# Swapping side chains on a nanobody against a flavin reductase

The target is a flavin reductase family protein from Halobacteria.

Target sequence: MVSGDDFRTTLGTFATGVTVVTFTLDGDDHALTVNSFTSLSLDPPLVLWNCDVDASSHDLLEKADNYAVNILTEDQEELSTRFAGQHHEMDDPFEGIDLFRSETGAPIFEDTLAYLDCTIDARHEGGDHTIFVGRVEDAAVQNPDEQPLIFFRGNYEELAE

Starting nanobody, numbered sequentially along the chain: QVQLVESGGGVVQPGRSLRLSCAASGFTVNDYYMGWYRQAPGKQRELVASILSGSDRTYYADSVKGRFTISRDNSKNTMYLQMNSLKPEDTAVYYCAKFDWDGYGQLKAVWGQGTQVTVSS

Predicted structure:
């Protein structure tokens, strides 16, 4: 039997980037920080990420039509922690953050490493998470000379340079 | 259950020092990335200092670098913020936070209730 601690420790050895997933619903912008992002398909261009069914954003995402994946630079740890899933909210977490919108209307952060602008193509149940498959309508590397924010073994890390 | 309780806030004169404490229960402070944040009136909550899990590696916002020191005492399961040379601009509610990836790809946070620091003459 896999203990929860053994499972978590094992998953943590798989180093990842850090993303903030953003979306709009009914005129309001929302975001949450995840590292469950992965590519899925080249043709059509698909990505996915997983959202906890108990997350406050989950019910909103069930109704949303889009999201953007914002891949963070090594200097954006504060942006990552700003959108952590939790019940103690800031008044307006987007205040002071420069946003633009591309094809789908999802908010996109201006100064990240890269973004993917997606329509929600499918939703799949996966135990205590929902898989949100996105069809990529636009994508760009915004800061090709910047280094990514890395997550490894429960810590933010950075590439050597 | 997992809880964070801040203490040590108060009213002090400019140039004085305070030490904030963040007492943790339900988890071991050394096992998690943790930080101190502050929210001044009319401002967004901002990161002040952070400390990596299992490590002495720390980060400080430019506005506090050289004046503030984050640390933890594993025997007391408590994180601290030593605040020296306090300025009126440091007036804020200070929060401690624990950050955890749930093993399923989402960053989760637990926040304390906050402690008020007021720097005035």
């Amino acid at each position: 039997m896999v203990s929860g601690d053994d499972f978590r420790t094992t998953l943590g050895t798989f180093a990842t980037g850090v993303t903030v997933v953003t979306f709009t619903l009914d005129g309001d912008d929302h975001a949450l920080t995840v590292n469950s992002f992965t590519s899925l398909s080249l043709d059509p261009p698909l990505v996915l990420w997983n959202c906890d069914v108990d997350a406050s954003s989950h019910d909103l995402l069930e109704k949303a039509d889009n999201y953007a994946v914002n891949i963070l630079t090594e200097d954006q740890e504060e942006l990552s922690t700003r959108f952590a899933g939790q019940h103690h909210e800031m008044d307006d977490p987007f205040e002071g953050i420069d946003l633009f919108r591309s094809e789908t209307g999802a908010p996109i952060f201006e100064d990240t490493l890269a973004y993917l602008d997606c329509t929600i193509d499918a939703r799949h149940e996966g135990g205590d998470h929902t898989i949100f498959v996105g069809r990529v309508e636009d994508a760009a590397v915004q800061n090709p000379d910047e280094q990514p924010l890395i997550f490894f073994r429960g810590n933010y890390e950075e590439l050597a340079e | 259950q997992v809880q964070l309780v801040e203490s040590g806030g108060g009213v002090v004169q400019p140039g004085r020092s305070l030490r904030l404490s963040c007492a943790a229960s339900g988890f071991t402070v050394n096992d998690y990335y943790m930080g101190w944040y502050r929210q001044a009136p009319g401002k967004q909550r901002e990161l002040v200092a952070s400390i990596l899990s299992g490590s002495d590696r720390t980060y400080y916002a430019d506005s506090v670098k050289g004046r503030f020191t984050i640390s933890r005492d594993n025997s007391k399961n408590t994180m601290y913020l030593q605040m020296n040379s306090l300025k009126p601009e440091d007036t804020a509610v200070y929060y401690c936070a624990k950050f955890d990836w749930d093993g399923y790809g989402q960053l989760k946070a637990v926040w304390g209730q906050g402690t008020q620091v007021t720097v005035s003459s």

Every structure and change in binding described here was computed, not measured.

## Step 1: Leu107→Phe + Ala109→Phe

In the binder's CDR3 loop, Leu107 lay against target Thr33 and Ala84, with backbone hydrogen bonds to Thr33 and Gly85. Binder Ala109 also bonded to Gly85's backbone. With both swapped, the binder was predicted to underperform the starting design.

Phe107 reached more of the target, including Phe151 and Tyr156, and Phe109 bonded to Ala84, but the original backbone bonds disappeared. The rings probably pushed the loop out of register.

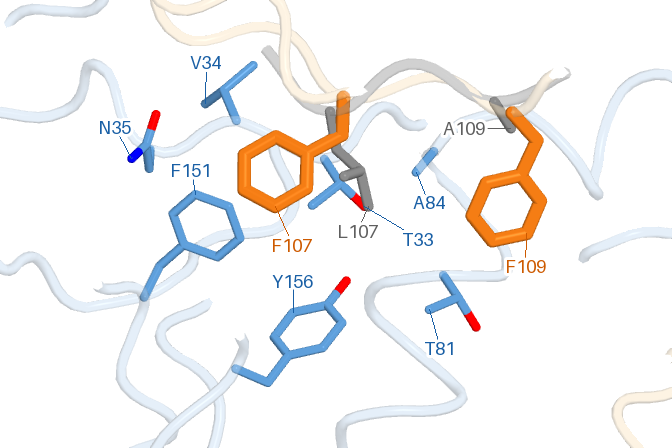
Leu107→Phe + Ala109→Phe near target Thr33, Ala84 and Phe151, with old side chains gray, new ones orange and target residues blue. Throughout, dashed lines are the polar contacts of just the one model drawn; some don't hold up in repeat predictions, and the text doesn't count them.

## Step 2: Ser53→Ala + Lys108→Tyr

Ser53 in CDR2 hydrogen-bonded to target Asn155, while Lys108 in CDR3 formed a salt bridge with target Asp52. The binder bearing these swaps was modelled to engage about as tightly as the start, and neither was kept.

Ala53 retained only the backbone bond, and Tyr108 settled against target Gly85. New packing may have offset the lost polar contacts.

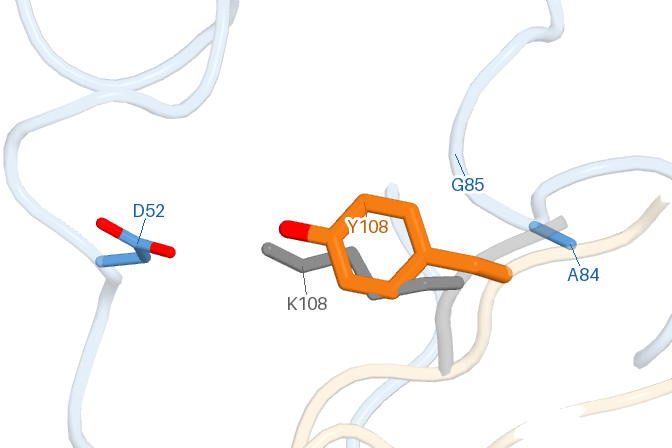
Lys108→Tyr beside target Asp52, Ala84 and Gly85.

## Step 3: Tyr33→His + Leu107→Phe

Tyr33 in CDR1 hydrogen-bonded to target Glu77 and leaned on Tyr156, while binder Leu107 paired with the target's backbone. The computed verdict was sharply reduced binding relative to the start.

No reliable bound structure emerged, so contacts could not explain the drop.

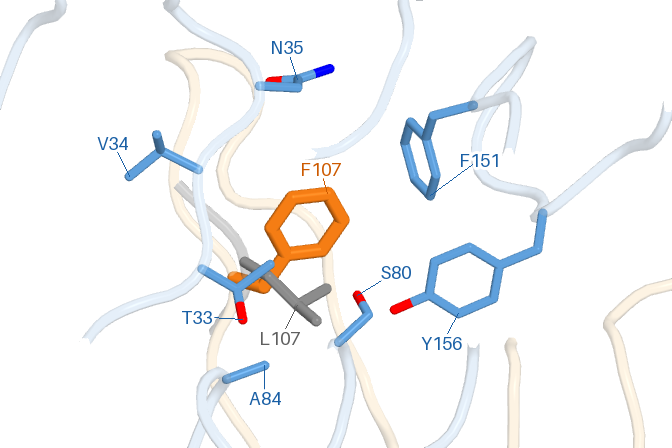
Leu107→Phe with target Thr33, Ala84, Phe151 and Tyr156.

## Step 4: Leu52→Ala + Tyr104→Gly

Leu52 in CDR2 rested on target Asn155, and Tyr104 in CDR3 on target Phe7 and His129. The mutant was expected to bind more avidly than the start and became the best design so far.

Both smaller residues only grazed the target, but binder Leu47 gained contact with target Glu78, and binder Arg57 bonded to the backbone of target Tyr156. Shedding bulk may have let the nanobody seat better.

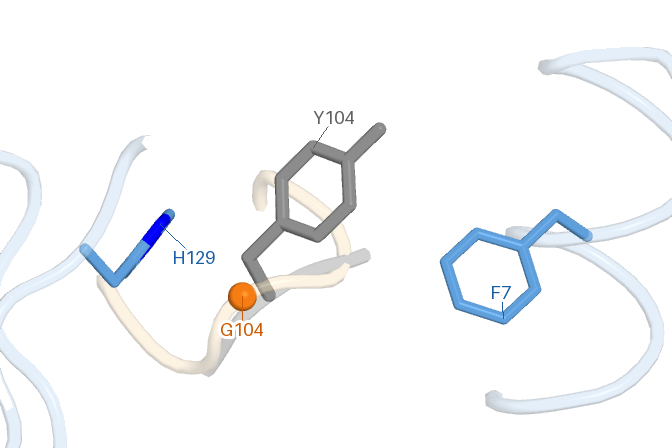
Tyr104→Gly beside target Phe7 and His129.

## Step 5: Ser53→Ile + Gln106→Leu

Binder Ser53 bonded to target Asn155. Gln106 in CDR3 touched target Leu32, Cys51 and Asp52, hydrogen-bonding to Asp52's backbone. In the prediction, this variant underperformed the best design so far.

Ile53 met target Gly154 and Asn155, and Leu106 kept glutamine's neighbours. Both lost their side-chain hydrogen bonds, a cost the hydrophobic packing apparently did not repay here.

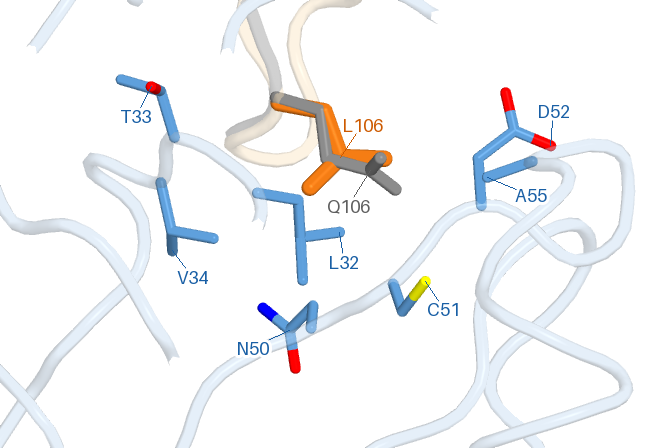
Gln106→Leu among target Leu32, Cys51 and Asp52.

## Step 6: Ser53→Arg + Asp102→Ser

Binder Ser53 still held target Asn155, while Asp102 in CDR3 sat near another negative charge, target Asp52. With these swaps, modelled binding was about as tight as for the best design so far, which stayed in place.

Arg53 bonded to the backbone of target Arg153, and Ser102 removed the like-charge pairing. Binder Trp101, however, lost contact with target Val18 and Thr33, perhaps cancelling those gains.

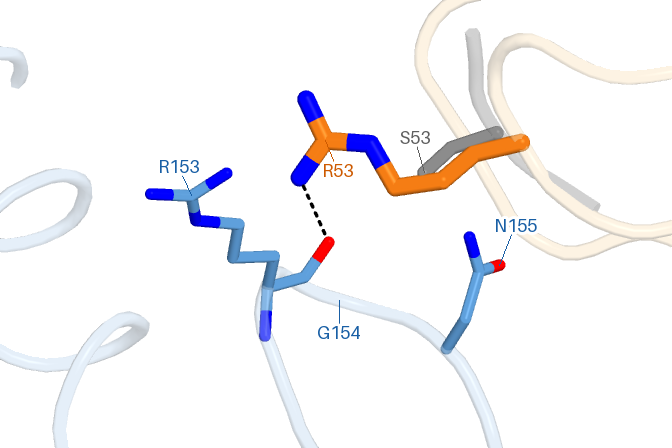
Ser53→Arg alongside target Arg153, Gly154 and Asn155.

## Step 7: Asp102→Tyr + Ala109→Met

Binder Asp102 faced target Asp52, and binder Ala109 paired with the backbone of target Gly85. The predicted verdict was weaker binding than the best design so far.

Tyr102 hydrogen-bonded to Asp52, while Met109 shifted its backbone bond to target Ala84 and pressed against Thr81. Framework Tyr37 lost its bond to that threonine, suggesting that methionine crowded the area.

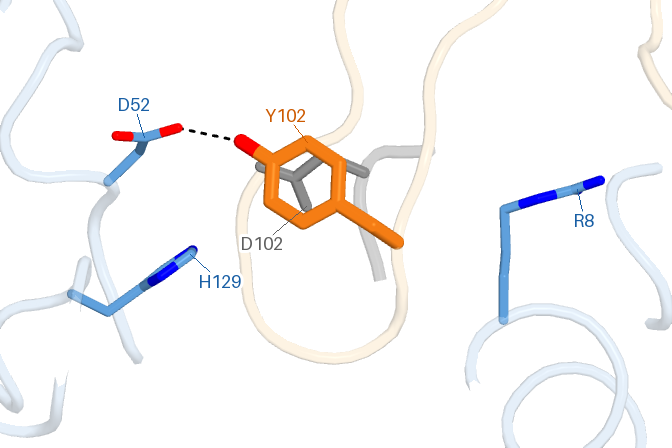
Asp102→Tyr near target Arg8, Asp52 and His129.

## Step 8: Gly104→Arg + Gly105→Ala

In CDR3, Gly104 brushed target Ser36, Asn50 and His129, and Gly105 bonded backbone to backbone with target Asn35. This mutant was expected to bind far less avidly than the best design so far.

It could not be placed on the target with confidence. The loop may need glycine's small size or unusual backbone angles, though no contacts were available to confirm that.

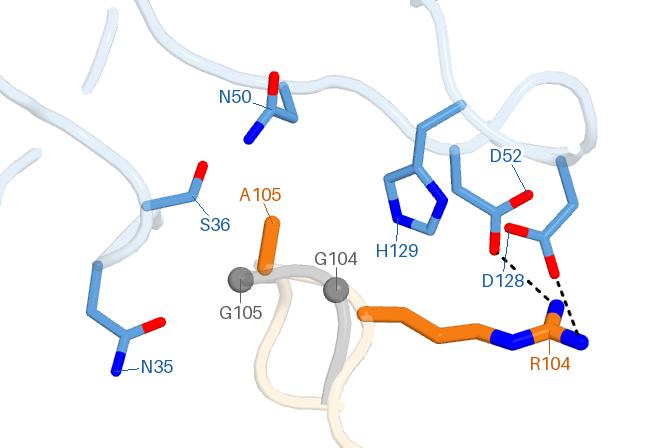
Gly104→Arg + Gly105→Ala with target Asn35, Ser36, Asn50 and His129.

## Step 9: Tyr32→Trp + Tyr33→Arg

In CDR1, Tyr32 skimmed target Arg8, while Tyr33 engaged target Glu77 and Tyr156. The resulting binder was predicted to fall far short of the best design so far.

Trp32 lay against Arg8 and Arg33 formed a salt bridge with Glu77, both seemingly favorable. The cost may have come in the framework, where Tyr37, Gln44 and Arg45 lost contacts with target Thr81, Asp92 and His88, respectively.

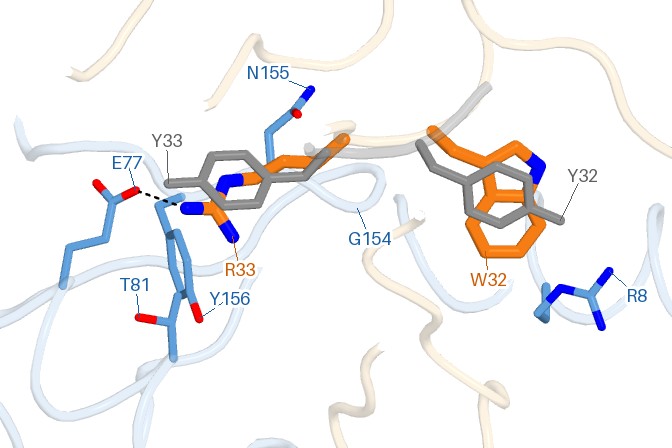
Tyr32→Trp + Tyr33→Arg near target Arg8, Glu77 and Tyr156.

## Step 10: Gly105→Glu + Ala109→Phe

Binder Gly105 and Ala109 made backbone bonds to target Asn35 and Gly85, respectively. Carrying both swaps, the binder was modelled to hold much less tightly than the best design so far.

Glu105 bonded to target His129, and Phe109 covered target Thr81 and Ala84, but neither kept its backbone pairing. Side-chain contacts again seemed a poor substitute.

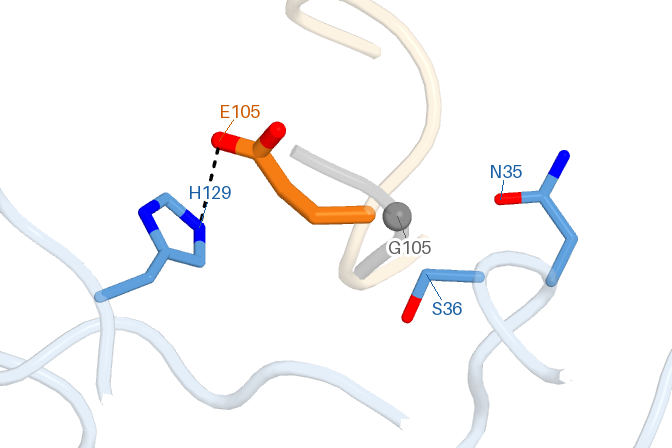
Gly105→Glu beside target Asn35, Ser36 and His129.

## Step 11: Phe99→Val + Asp102→Ser

In CDR3, Phe99 rested on target Thr81 and Ala84, and Asp102 remained near target Asp52. The computed verdict was improved binding, making this the new best design so far.

Val99 touched target Tyr156 instead, Ser102 removed the negative charge, and framework Tyr37 gained a hydrogen bond to target Glu77. Asp102→Ser had brought no net gain with a different partner in step 6, so charge relief may have helped only alongside the repacking.

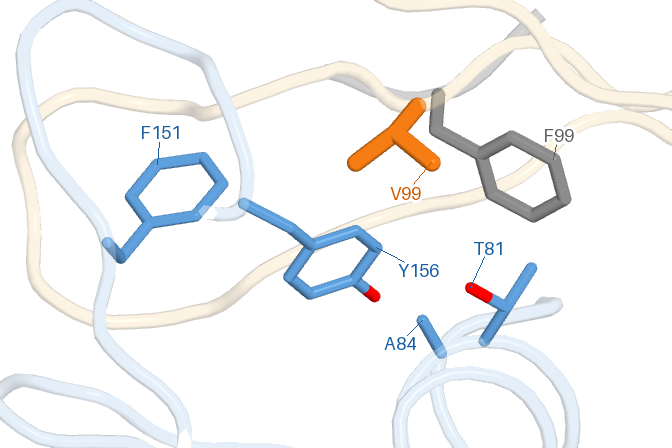
Phe99→Val among target Thr81, Ala84, Phe151 and Tyr156.

## Step 12: Gly103→Val + Gly105→Gln

In CDR3, Gly103 lightly touched target Arg8 and Leu11, while Gly105 now paired with the backbones of target Asn35 and Ser36. The mutant was expected to bind less avidly than the best design so far.

Val103 nestled against target Phe7, Arg8 and Leu11, and Gln105 preserved the backbone bonds. These contacts did not explain the loss, though replacing glycines could have strained the loop.

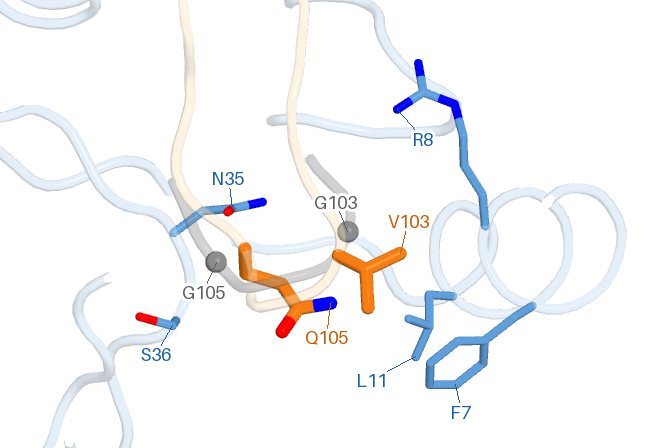
Gly103→Val + Gly105→Gln near target Phe7, Leu11, Asn35 and Ser36.

## Step 13: Gly104→Leu + Gly105→Glu

Through their backbones, binder Gly104 bonded to target His129, and Gly105 to target Asn35 and Ser36. This variant was predicted to underperform the best design so far by a wide margin.

Both new side chains met His129, but the backbone bonds to His129 and Ser36 vanished, as did the links from binder Gln106 and Lys108 to target Asp52. Added bulk and negative charge probably unsettled the loop.

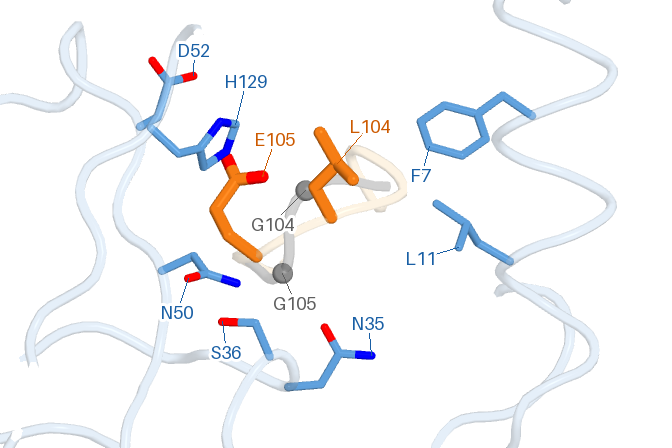
Gly104→Leu + Gly105→Glu with target Phe7, Ser36, Asp52 and His129.

## Step 14: Gly104→Tyr + Gln106→Tyr

Binder Gly104 bonded to target His129, and binder Gln106 to the backbone of target Asp52. The binder bearing both tyrosines was modelled to engage far less tightly than the best design so far.

Tyr104 kept the backbone bond and reached target Phe7, but Tyr106 made only glancing contacts. Target Asp52 lost both its bond to position 106 and its salt bridge with binder Lys108, a plausible source of the drop.

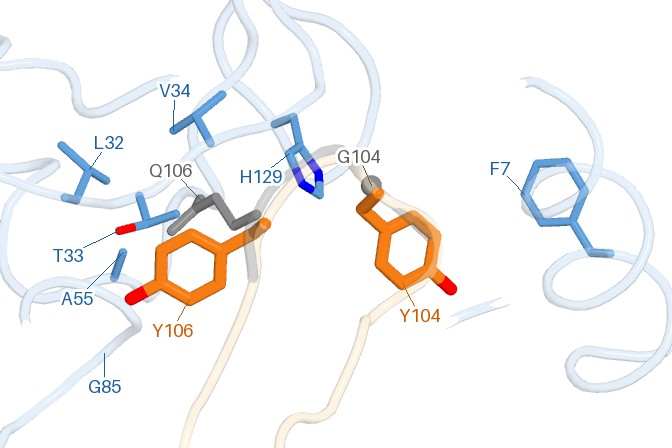
Gly104→Tyr + Gln106→Tyr near target Phe7, Thr33, Gly85 and His129.

## Step 15: Ser53→Arg + Gln106→Ile

Binder Ser53 and Gln106 hydrogen-bonded to target Asn155 and Asp52, respectively. The predicted verdict was improved binding over the best design so far, and both swaps were kept.

Arg53 bonded to the backbone of target Arg153, and Ile106 fitted against target Cys51 and Asp52. Binder Asp100 also gained a salt bridge with target Arg8, and binder Ser102 a hydrogen bond to target His129. Neither Arg53 in step 6 nor a similar leucine in step 5 had come with a gain, so the benefit likely depended on the combination or the remodelled CDR3.

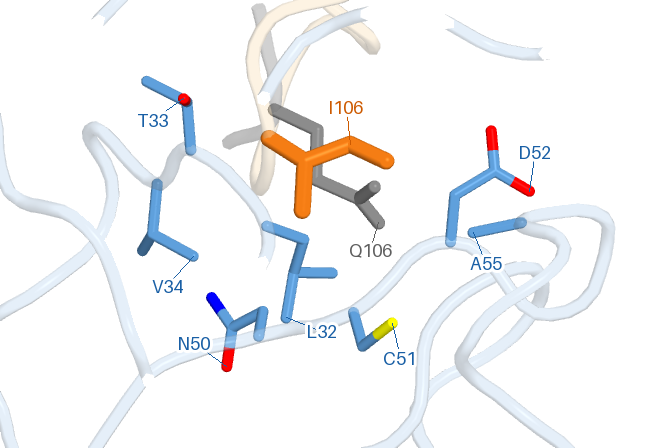
Gln106→Ile among target Leu32, Cys51 and Asp52.

## What this target wants

The best design overall came from step 15 and was predicted to bind far better than the start. It carried Leu52→Ala + Ser53→Arg + Phe99→Val + Asp102→Ser + Tyr104→Gly + Gln106→Ile.

Final sequence: QVQLVESGGGVVQPGRSLRLSCAASGFTVNDYYMGWYRQAPGKQRELVASIARGSDRTYYADSVKGRFTISRDNSKNTMYLQMNSLKPEDTAVYYCAKVDWSGGGILKAVWGQGTQVTVSS

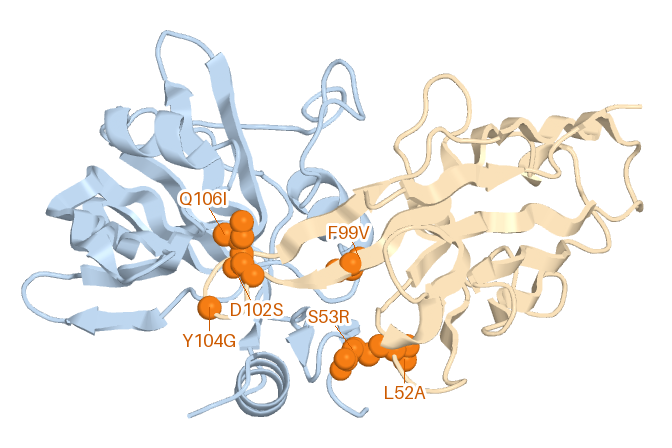
The final complex, with the target pale blue, the binder pale orange and side chains that differ from the start as orange spheres.

Because swaps came in pairs, preferences at single positions remain inferences. The predictions favored a compact CDR3 that pairs its backbone with the target's: binder Gly105 with target Asn35 and Ser36, Leu107 with Thr33, and Ala109 with Ala84. Around that core, they favored glycine at 104, modest branched hydrophobic residues at 99 and 106, and a small neutral residue at 102.

The favored design also matched charges, setting binder Arg57, Asp100 and Lys108 against target Glu157, Arg8 and Asp52. Its Tyr33 and Tyr37 hydrogen-bonded to target Glu77, its Trp101 lay against target Phe151, and its long Arg53 reached the target's backbone.

The predictions argued against replacing binder Gly105 or Tyr33, enlarging Ala109, or putting aromatic rings at 106 or 107. Larger side chains often added local contacts while the interface lost others, and leaving CDR3 room to lie close to the target generally fared better.